# Substitutions in a nanobody against a MerR family regulator

The target, a MerR family transcriptional regulator from Pseudomonadota (possibly one domain of it): MENGNRLPQLAICILEEQTQVTLADLCHACAVHAERIIELVDIGLLEPRGREPARWRFSGASLQRARRALRLQRDIGVDLAGAALALELLDEIESLRARLRALGGE

The starting binder, a 122-residue nanobody: QVQLQESGGGLVQAGGSLRLSCAASGNLRSNNAMGWYRQAPGKEREFVAGIGRYGTTDYADSVKGRFTISRDNAKNTVYLQMNSLKPEDTAVYYCAVIRRLLYLFRGAAEYWGQGTQVTVSS

Predicted structure:
Amino acid sequence: MENGNRLPQLAICILEEQTQVTLADLCHACAVHAERIIELVDIGLLEPRGREPARWRFSGASLQRARRALRLQRDIGVDLAGAALALELLDEIESLRARLRALGGE
Amino acid sequence: QVQLQESGGGLVQAGGSLRLSCAASGNLRSNNAMGWYRQAPGKEREFVAGIGRYGTTDYADSVKGRFTISRDNAKNTVYLQMNSLKPEDTAVYYCAVIRRLLYLFRGAAEYWGQGTQVTVSS
Repeated sequence: MENGNRLPQLAICILEEQTQVTLADLCHACAVHAERIIELVDIGLLEPRGREPARWRFSGASLQRARRALRLQRDIGVDLAGAALALELLDEIESLRARLRALGGE
Repeated sequence: QVQLQESGGGLVQAGGSLRLSCAASGNLRSNNAMGWYRQAPGKEREFVAGIGRYGTTDYADSVKGRFTISRDNAKNTVYLQMNSLKPEDTAVYYCAVIRRLLYLFRGAAEYWGQGTQVTVSS
């Protein structure tokens, strides 16, 4: 029962999620100027594909990451470095939780 | 491996200017930040200025408004323009590569240059 019809749909979903968001799209979605997004890239919180800002492509995950970082700054008052640290720690927590689930300990 | 070579240090009168350069060679990651630290005799090495690949900058409060960091990505070179120099700016200035954004402004440097002496006389 190989299901060949699943592969094209999965590939489309992966492609749509990976690299469709431009700098302009991100600025619009986050209601910020390009300078703010460029800072997020410079500090490494976002990692777009492309060498120059005009040609950057971000994933949908990067969009969500940017929104979370900006909300931390606005709502809690952490600076940009603090928001980046918080998101890195949250990533590590999720990674550790995934490993714990794999060991059966949830 | 990354190697860093500083230049531009020297003796200058108070109120004068110097421009430091640092050329990086080796396998520098495209997203590395670069910066300058300094160490005066008997003191701990302190952060002076840093710059990300796309131009985000940070400065120690003691140099803000007097020093300007800039970067030429094509040459893998970072510059520190130091204006209105004071005797307390006397130190060995070290170029550094900062591995991650989390450490851009406060992080541990991954690679260090050999340093260049800056001496500001009254």

The target site includes two helical stretches, I38 to I43 and L80 to E88, and nearby loops, mixing hydrophobic and charged side chains. At the start, binder residues R53, Y54, G55 and T56, in the CDR2 loop, all hydrogen-bond through their backbones to target D42. Numbering is sequential along each chain and follows no antibody scheme.

Every structure and binding outcome here comes from computation rather than experiment. Each design makes substitutions in the template, the best binder so far, and is compared with it.

## 1. T56K

Problem: How does T56K look for binding?

Solution: Poor; predicted binding deteriorates sharply. Binder T56 rests against target D42 and hydrogen-bonds to it through both backbone and side chain. With lysine, the binder cannot be placed reliably. Its charge complements aspartate, but its length probably rules out threonine's close hydroxyl bond.

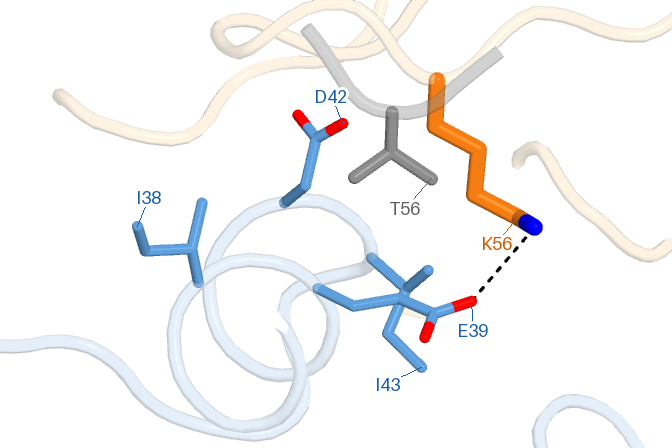
T56K is shown with the old side chain gray, the new one orange, and target I38, E39, D42 and I43 blue. Here and below, any dashes link polar atoms that lie close in one sampled model; the discussion ignores those that don't recur across predictions.

## 2. G55D, F105N

Problem: State whether G55D with F105N is favourable or unfavourable for binding.

Solution: Strongly unfavourable, by prediction. Binder G55 bonds through its backbone to target D42, and F105, in CDR3, grazes target I43. The variant has no dependable pose. An aspartate beside target D42 may be repelled, although neither substitution is tested alone.

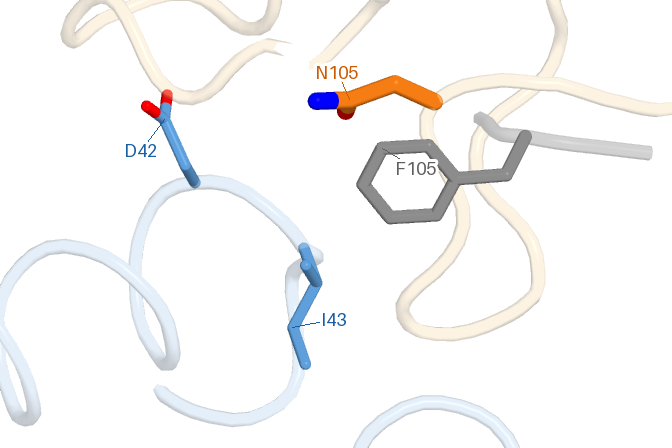
F105N is overlaid on the template's pose, near target D42 and I43.

## 3. Y54D, T56K, L101W

Problem: True or false: the Y54D, T56K, L101W variant is predicted to bind less tightly than the template.

Solution: True, far less tightly in the model. Binder Y54 nestles among target I38, V41, D42, P53 and W56, while binder L101 brushes target D42 and I43. No convincing complex emerges. T56K is damaging alone, so the effects of the other two remain unclear.

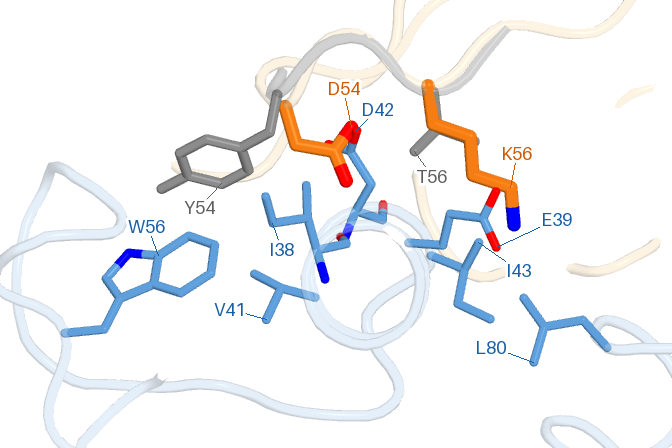
Y54D and T56K are overlaid on the template's pose, near target I38, V41, D42 and W56.

## 4. Y54E

Problem: What does Y54E do to the binder's affinity?

Solution: It greatly lowers predicted affinity and leaves the pose uncertain. Tyrosine covers a largely hydrophobic patch and hydrogen-bonds to the backbone of target R51. Glutamate probably covers that patch poorly while bringing negative charge close to target D42.

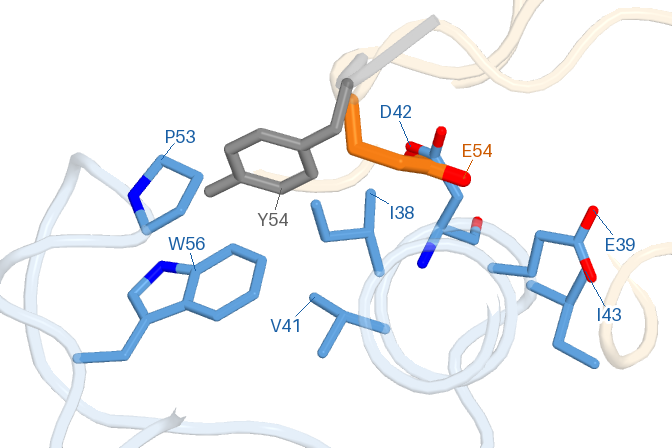
Y54E is overlaid on the template's pose, among target V41, D42, P53 and W56.

## 5. Y54S, G55L, L102V

Problem: How do Y54S, G55L and L102V look for binding?

Solution: Poor; computed binding deteriorates, with no reliable placement. Serine lacks the ring that meets target P53 and W56, and leucine may crowd the turn around target D42. Binder L102 only skims target I43, A81 and E88 beforehand. The three effects cannot be separated.

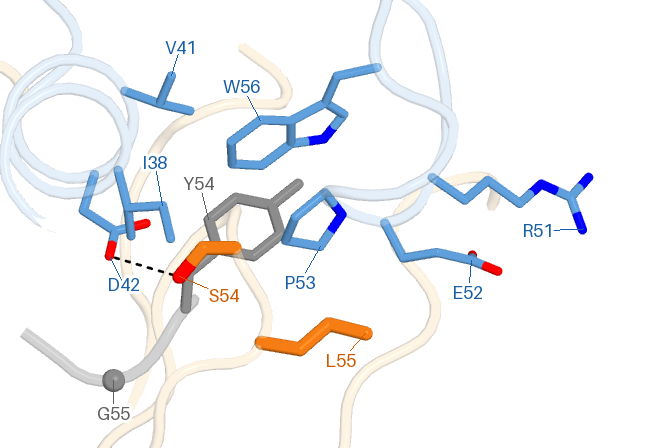
Y54S and G55L appear with target V41, D42, R51, P53 and W56.

## 6. T56I

Problem: State whether T56I is favourable or unfavourable for binding.

Solution: Very unfavourable in the model, which finds no trustworthy pose. Isoleucine keeps threonine's branched shape but lacks the hydroxyl that bonds to target D42. Together with T56K, this suggests that the small hydrogen-bonding side chain matters.

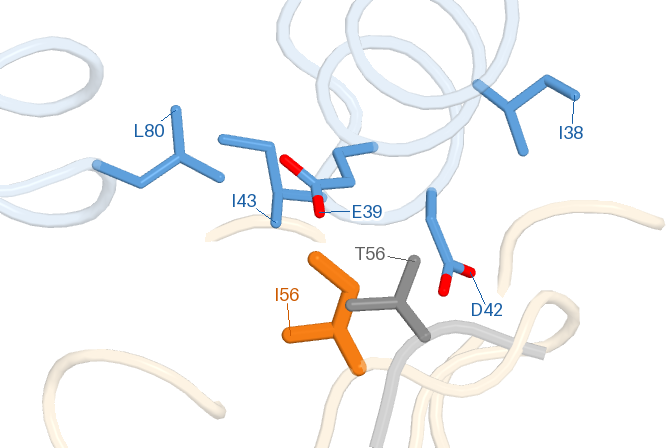
T56I appears beside target I38, E39, D42 and I43.

## 7. N31I, R100P

Problem: True or false: the N31I, R100P variant is predicted to bind less tightly than the template.

Solution: False; predicted binding is roughly equal. Neither binder position 31, in CDR1, nor 100, in CDR3, touches the target consistently before or after. Binder Y103 gains a hydrogen bond to target E88 without evident benefit, and the starting design remains the template.

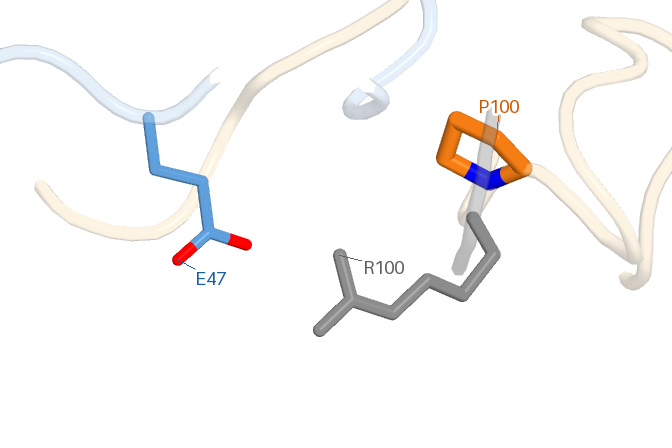
R100P is shown with target E47.

## 8. Y54M, L104Q

Problem: What do Y54M and L104Q do to affinity?

Solution: They lower expected affinity steeply, and the pose is unresolved. Binder L104 has no lasting target contact, making Y54M the likelier, though unproven, cause. Methionine is hydrophobic but offers neither a flat ring nor a hydroxyl for the backbone of target R51.

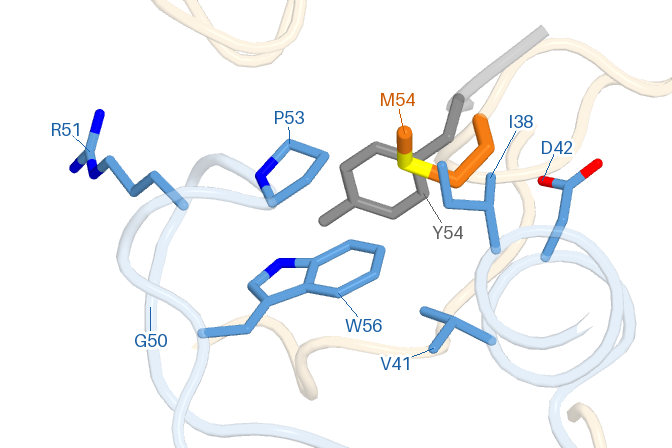
Y54M appears among target V41, D42, R51, P53 and W56.

## 9. Y54L, G55Q, L101H

Problem: How do Y54L, G55Q and L101H look for binding?

Solution: Poor; modelled binding is far weaker, with no credible placement. All three original residues contact target D42. Losing the ring, enlarging the glycine or making position 101 more polar could each disturb that arrangement.

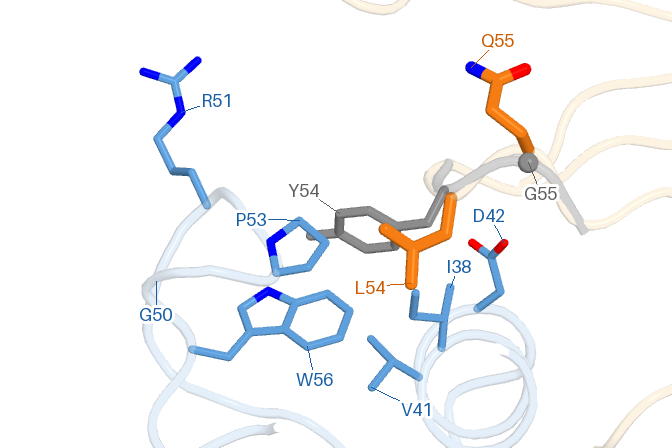
Y54L and G55Q are overlaid on the template's pose, near target V41, D42, R51 and W56.

## 10. L101N

Problem: State whether L101N is favourable or unfavourable for binding.

Solution: Highly unfavourable, by prediction, and the pose becomes uncertain. Binder L101 makes only glancing contact with target D42 and I43, which does not explain so large a loss. Leucine may support the shape of CDR3 in a way that polar asparagine cannot.

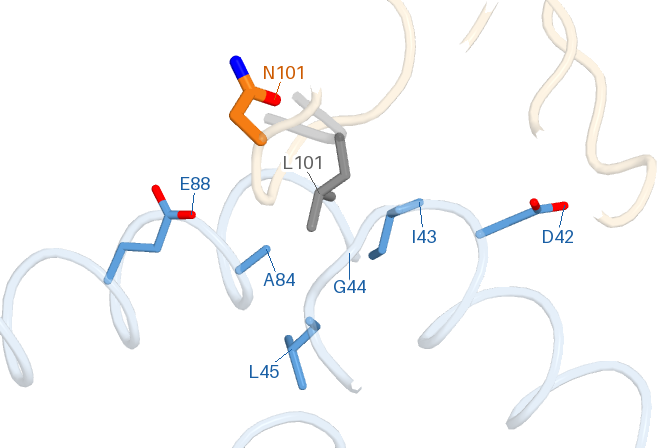
L101N is overlaid on the template's pose, near target D42, I43 and G44.

## 11. D58F, R100V, L102Y

Problem: True or false: the D58F, R100V, L102Y variant is predicted to bind less tightly than the template.

Solution: False; it is predicted to bind more tightly and becomes the template. Binder positions 58 and 100 previously lack stable contacts. Now F58 lies against target I43 and L80, and V100 also meets target I43. Binder Y102 presses on target E88, which leucine only skims. The pose shifts, and binder R106 gains a salt bridge to target E88. Burying hydrophobic surface plausibly helps, but no single substitution can take the credit.

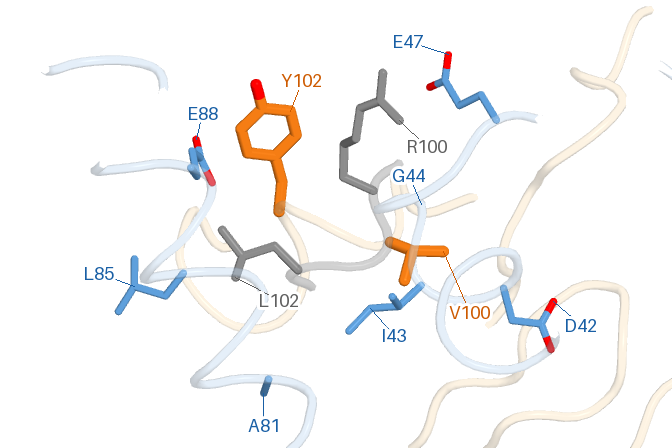
L102Y and R100V appear with target I43, G44, L85 and E88.

## 12. Y54P, Y102D

Problem: What do Y54P and Y102D do to affinity?

Solution: They lower computed affinity drastically, leaving no dependable pose. Proline lacks both the aromatic ring and a backbone NH to donate to target D42. Aspartate puts negative charge where binder Y102 meets target E88. Either could be responsible.

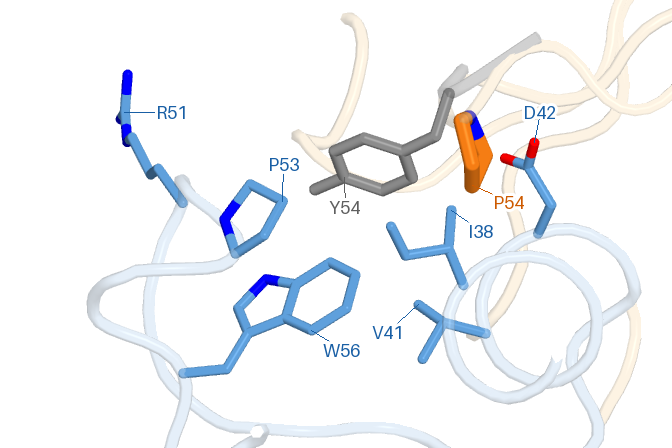
Y54P is overlaid on the template's pose, among target V41, D42, P53 and W56.

## 13. F105L

Problem: How does F105L look for binding?

Solution: Promising: predicted binding improves, and F105L joins the template. Phenylalanine leans on target A81 and L85, whereas leucine just grazes target I43 and A81, so local contacts do not explain the gain. Elsewhere, binder R99 forms a salt bridge with target E47, perhaps because the smaller residue lets CDR3 settle differently.

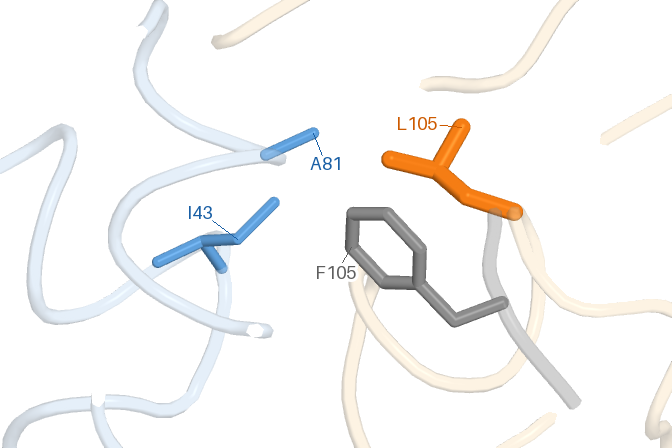
F105L appears near target I43 and A81, with the old binder overlaid on the new pose.

## 14. F58Y, I98A

Problem: State whether F58Y with I98A is favourable or unfavourable for binding.

Solution: Favourable in the model, and both are carried forward. Binder F58 contacts target I43, L80 and A81, of which tyrosine keeps only I43. Position 98 has no persistent contact either way. Binder Y54 trades contact with target I38 for R51, while binder V100 and L101 settle against target I43 and D42 respectively. The loops may be better seated, through either substitution or both.

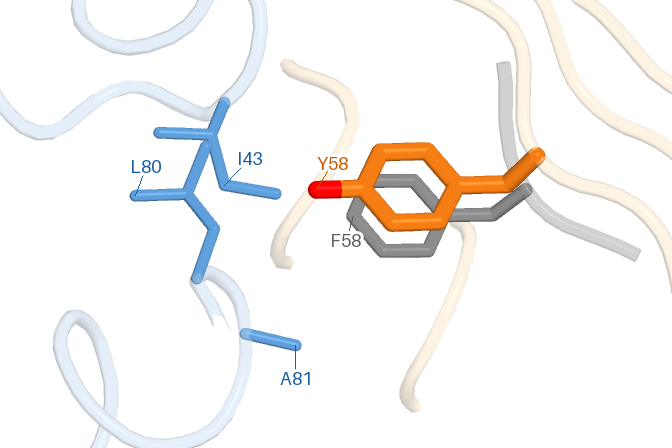
F58Y appears beside target I43, L80 and A81.

## 15. Y102S, Y103K

Problem: True or false: the Y102S, Y103K variant is predicted to bind less tightly than the template.

Solution: False; expected binding is about equal, and the template stays. Serine loses tyrosine's contacts with target A84, L85 and E88, including the hydrogen bond to E88. It keeps the backbone pairing with target I43 and adds another hydrogen bond to that backbone, which may compensate. Binder K103 brushes target E88, whereas Y103 has no regular contact.

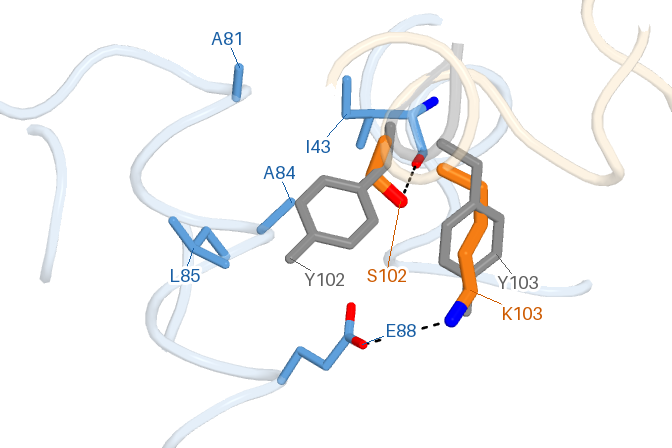
Y102S and Y103K appear with target I43, A84, L85 and E88.

## 16. Y54H, L101K

Problem: What do Y54H and L101K do to affinity?

Solution: They lower predicted affinity severely. Histidine still meets target D42 and W56 but loses V41, R51 and P53. Lysine gives up leucine's backbone pairing with target D42 and only skims target I43 and G44. Binder Y102 also loses target L85. Both loops seem to loosen, though each substitution's share is unknown.

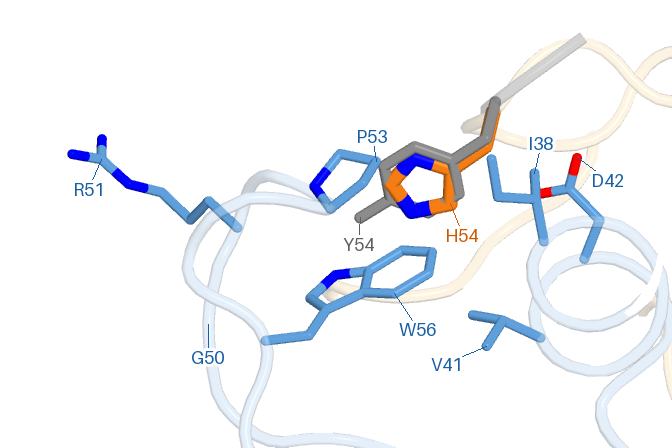
Y54H appears among target V41, D42, R51, P53 and W56.

## 17. R53V, Y58D, Y102I

Problem: How do R53V, Y58D and Y102I look for binding?

Solution: Poor; modelled binding deteriorates. Valine keeps the backbone bond to target D42 and removes a positive charge near target R51. However, binder D58 exchanges contact with target I43 for likely repulsion from target D79, and isoleucine loses target L85 and the hydrogen bond to target E88. The contacts gained in design 14 disappear, although binder Y54 regains target I38 and binder L105 meets target A81. Y58D is a plausible but unproven cause.

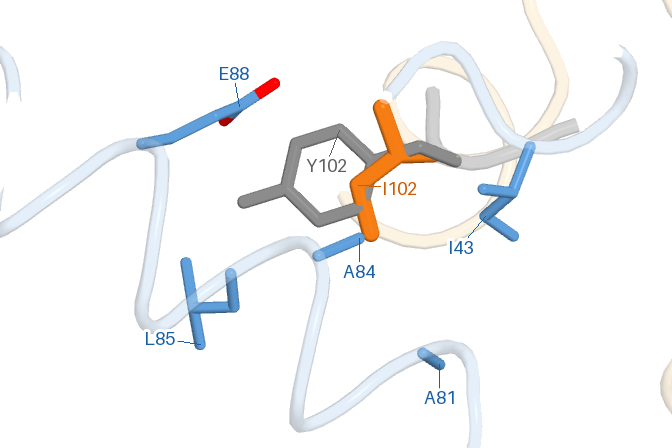
Y102I appears with target I43, A84, L85 and E88.

## The best design and what the target wants

Design 14 is the best overall. It carries D58Y, I98A, R100V, L102Y and F105L, has a confidently modelled interface, and is predicted to bind far better than the start.

Its sequence: QVQLQESGGGLVQAGGSLRLSCAASGNLRSNNAMGWYRQAPGKEREFVAGIGRYGTTYYADSVKGRFTISRDNAKNTVYLQMNSLKPEDTAVYYCAVARVLYYLLRGAAEYWGQGTQVTVSS

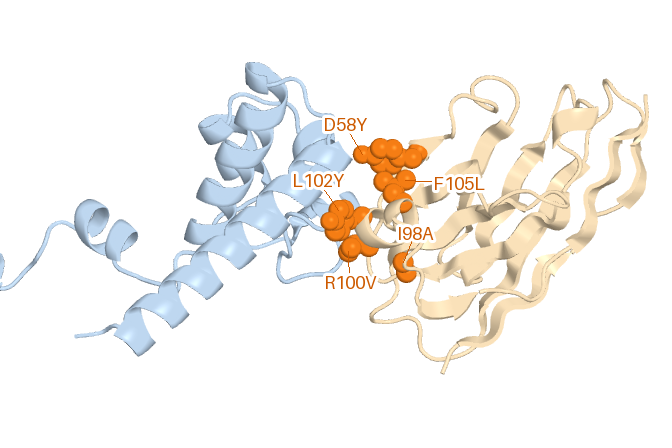
The final complex shows the target in pale blue and the binder in pale orange, with side chains that differ from the start as orange spheres.

The predictions favour a CDR2 whose backbone, from positions 53 to 56, grips target D42. They prefer tyrosine at 54, with its ring against target V41, P53 and W56 and its hydroxyl bonded to the backbone of target R51, and threonine at 56 for a further bond to target D42. Glycine looks safest at 55, although it is never changed alone.

They also favour uncharged, largely hydrophobic side chains around target I43, supplied by binder Y58, V100, L101 and Y102. The last two pair their backbones with target D42 and I43, and position 102 tolerates serine, at least alongside Y103K. Leucine is preferred to phenylalanine at 105, while binder R99 and R106 complement target E47 and E88.

The predictions argue against replacing binder Y54 or T56, making position 101 polar, or, more tentatively, placing acidic residues near target D42, D79 or E88.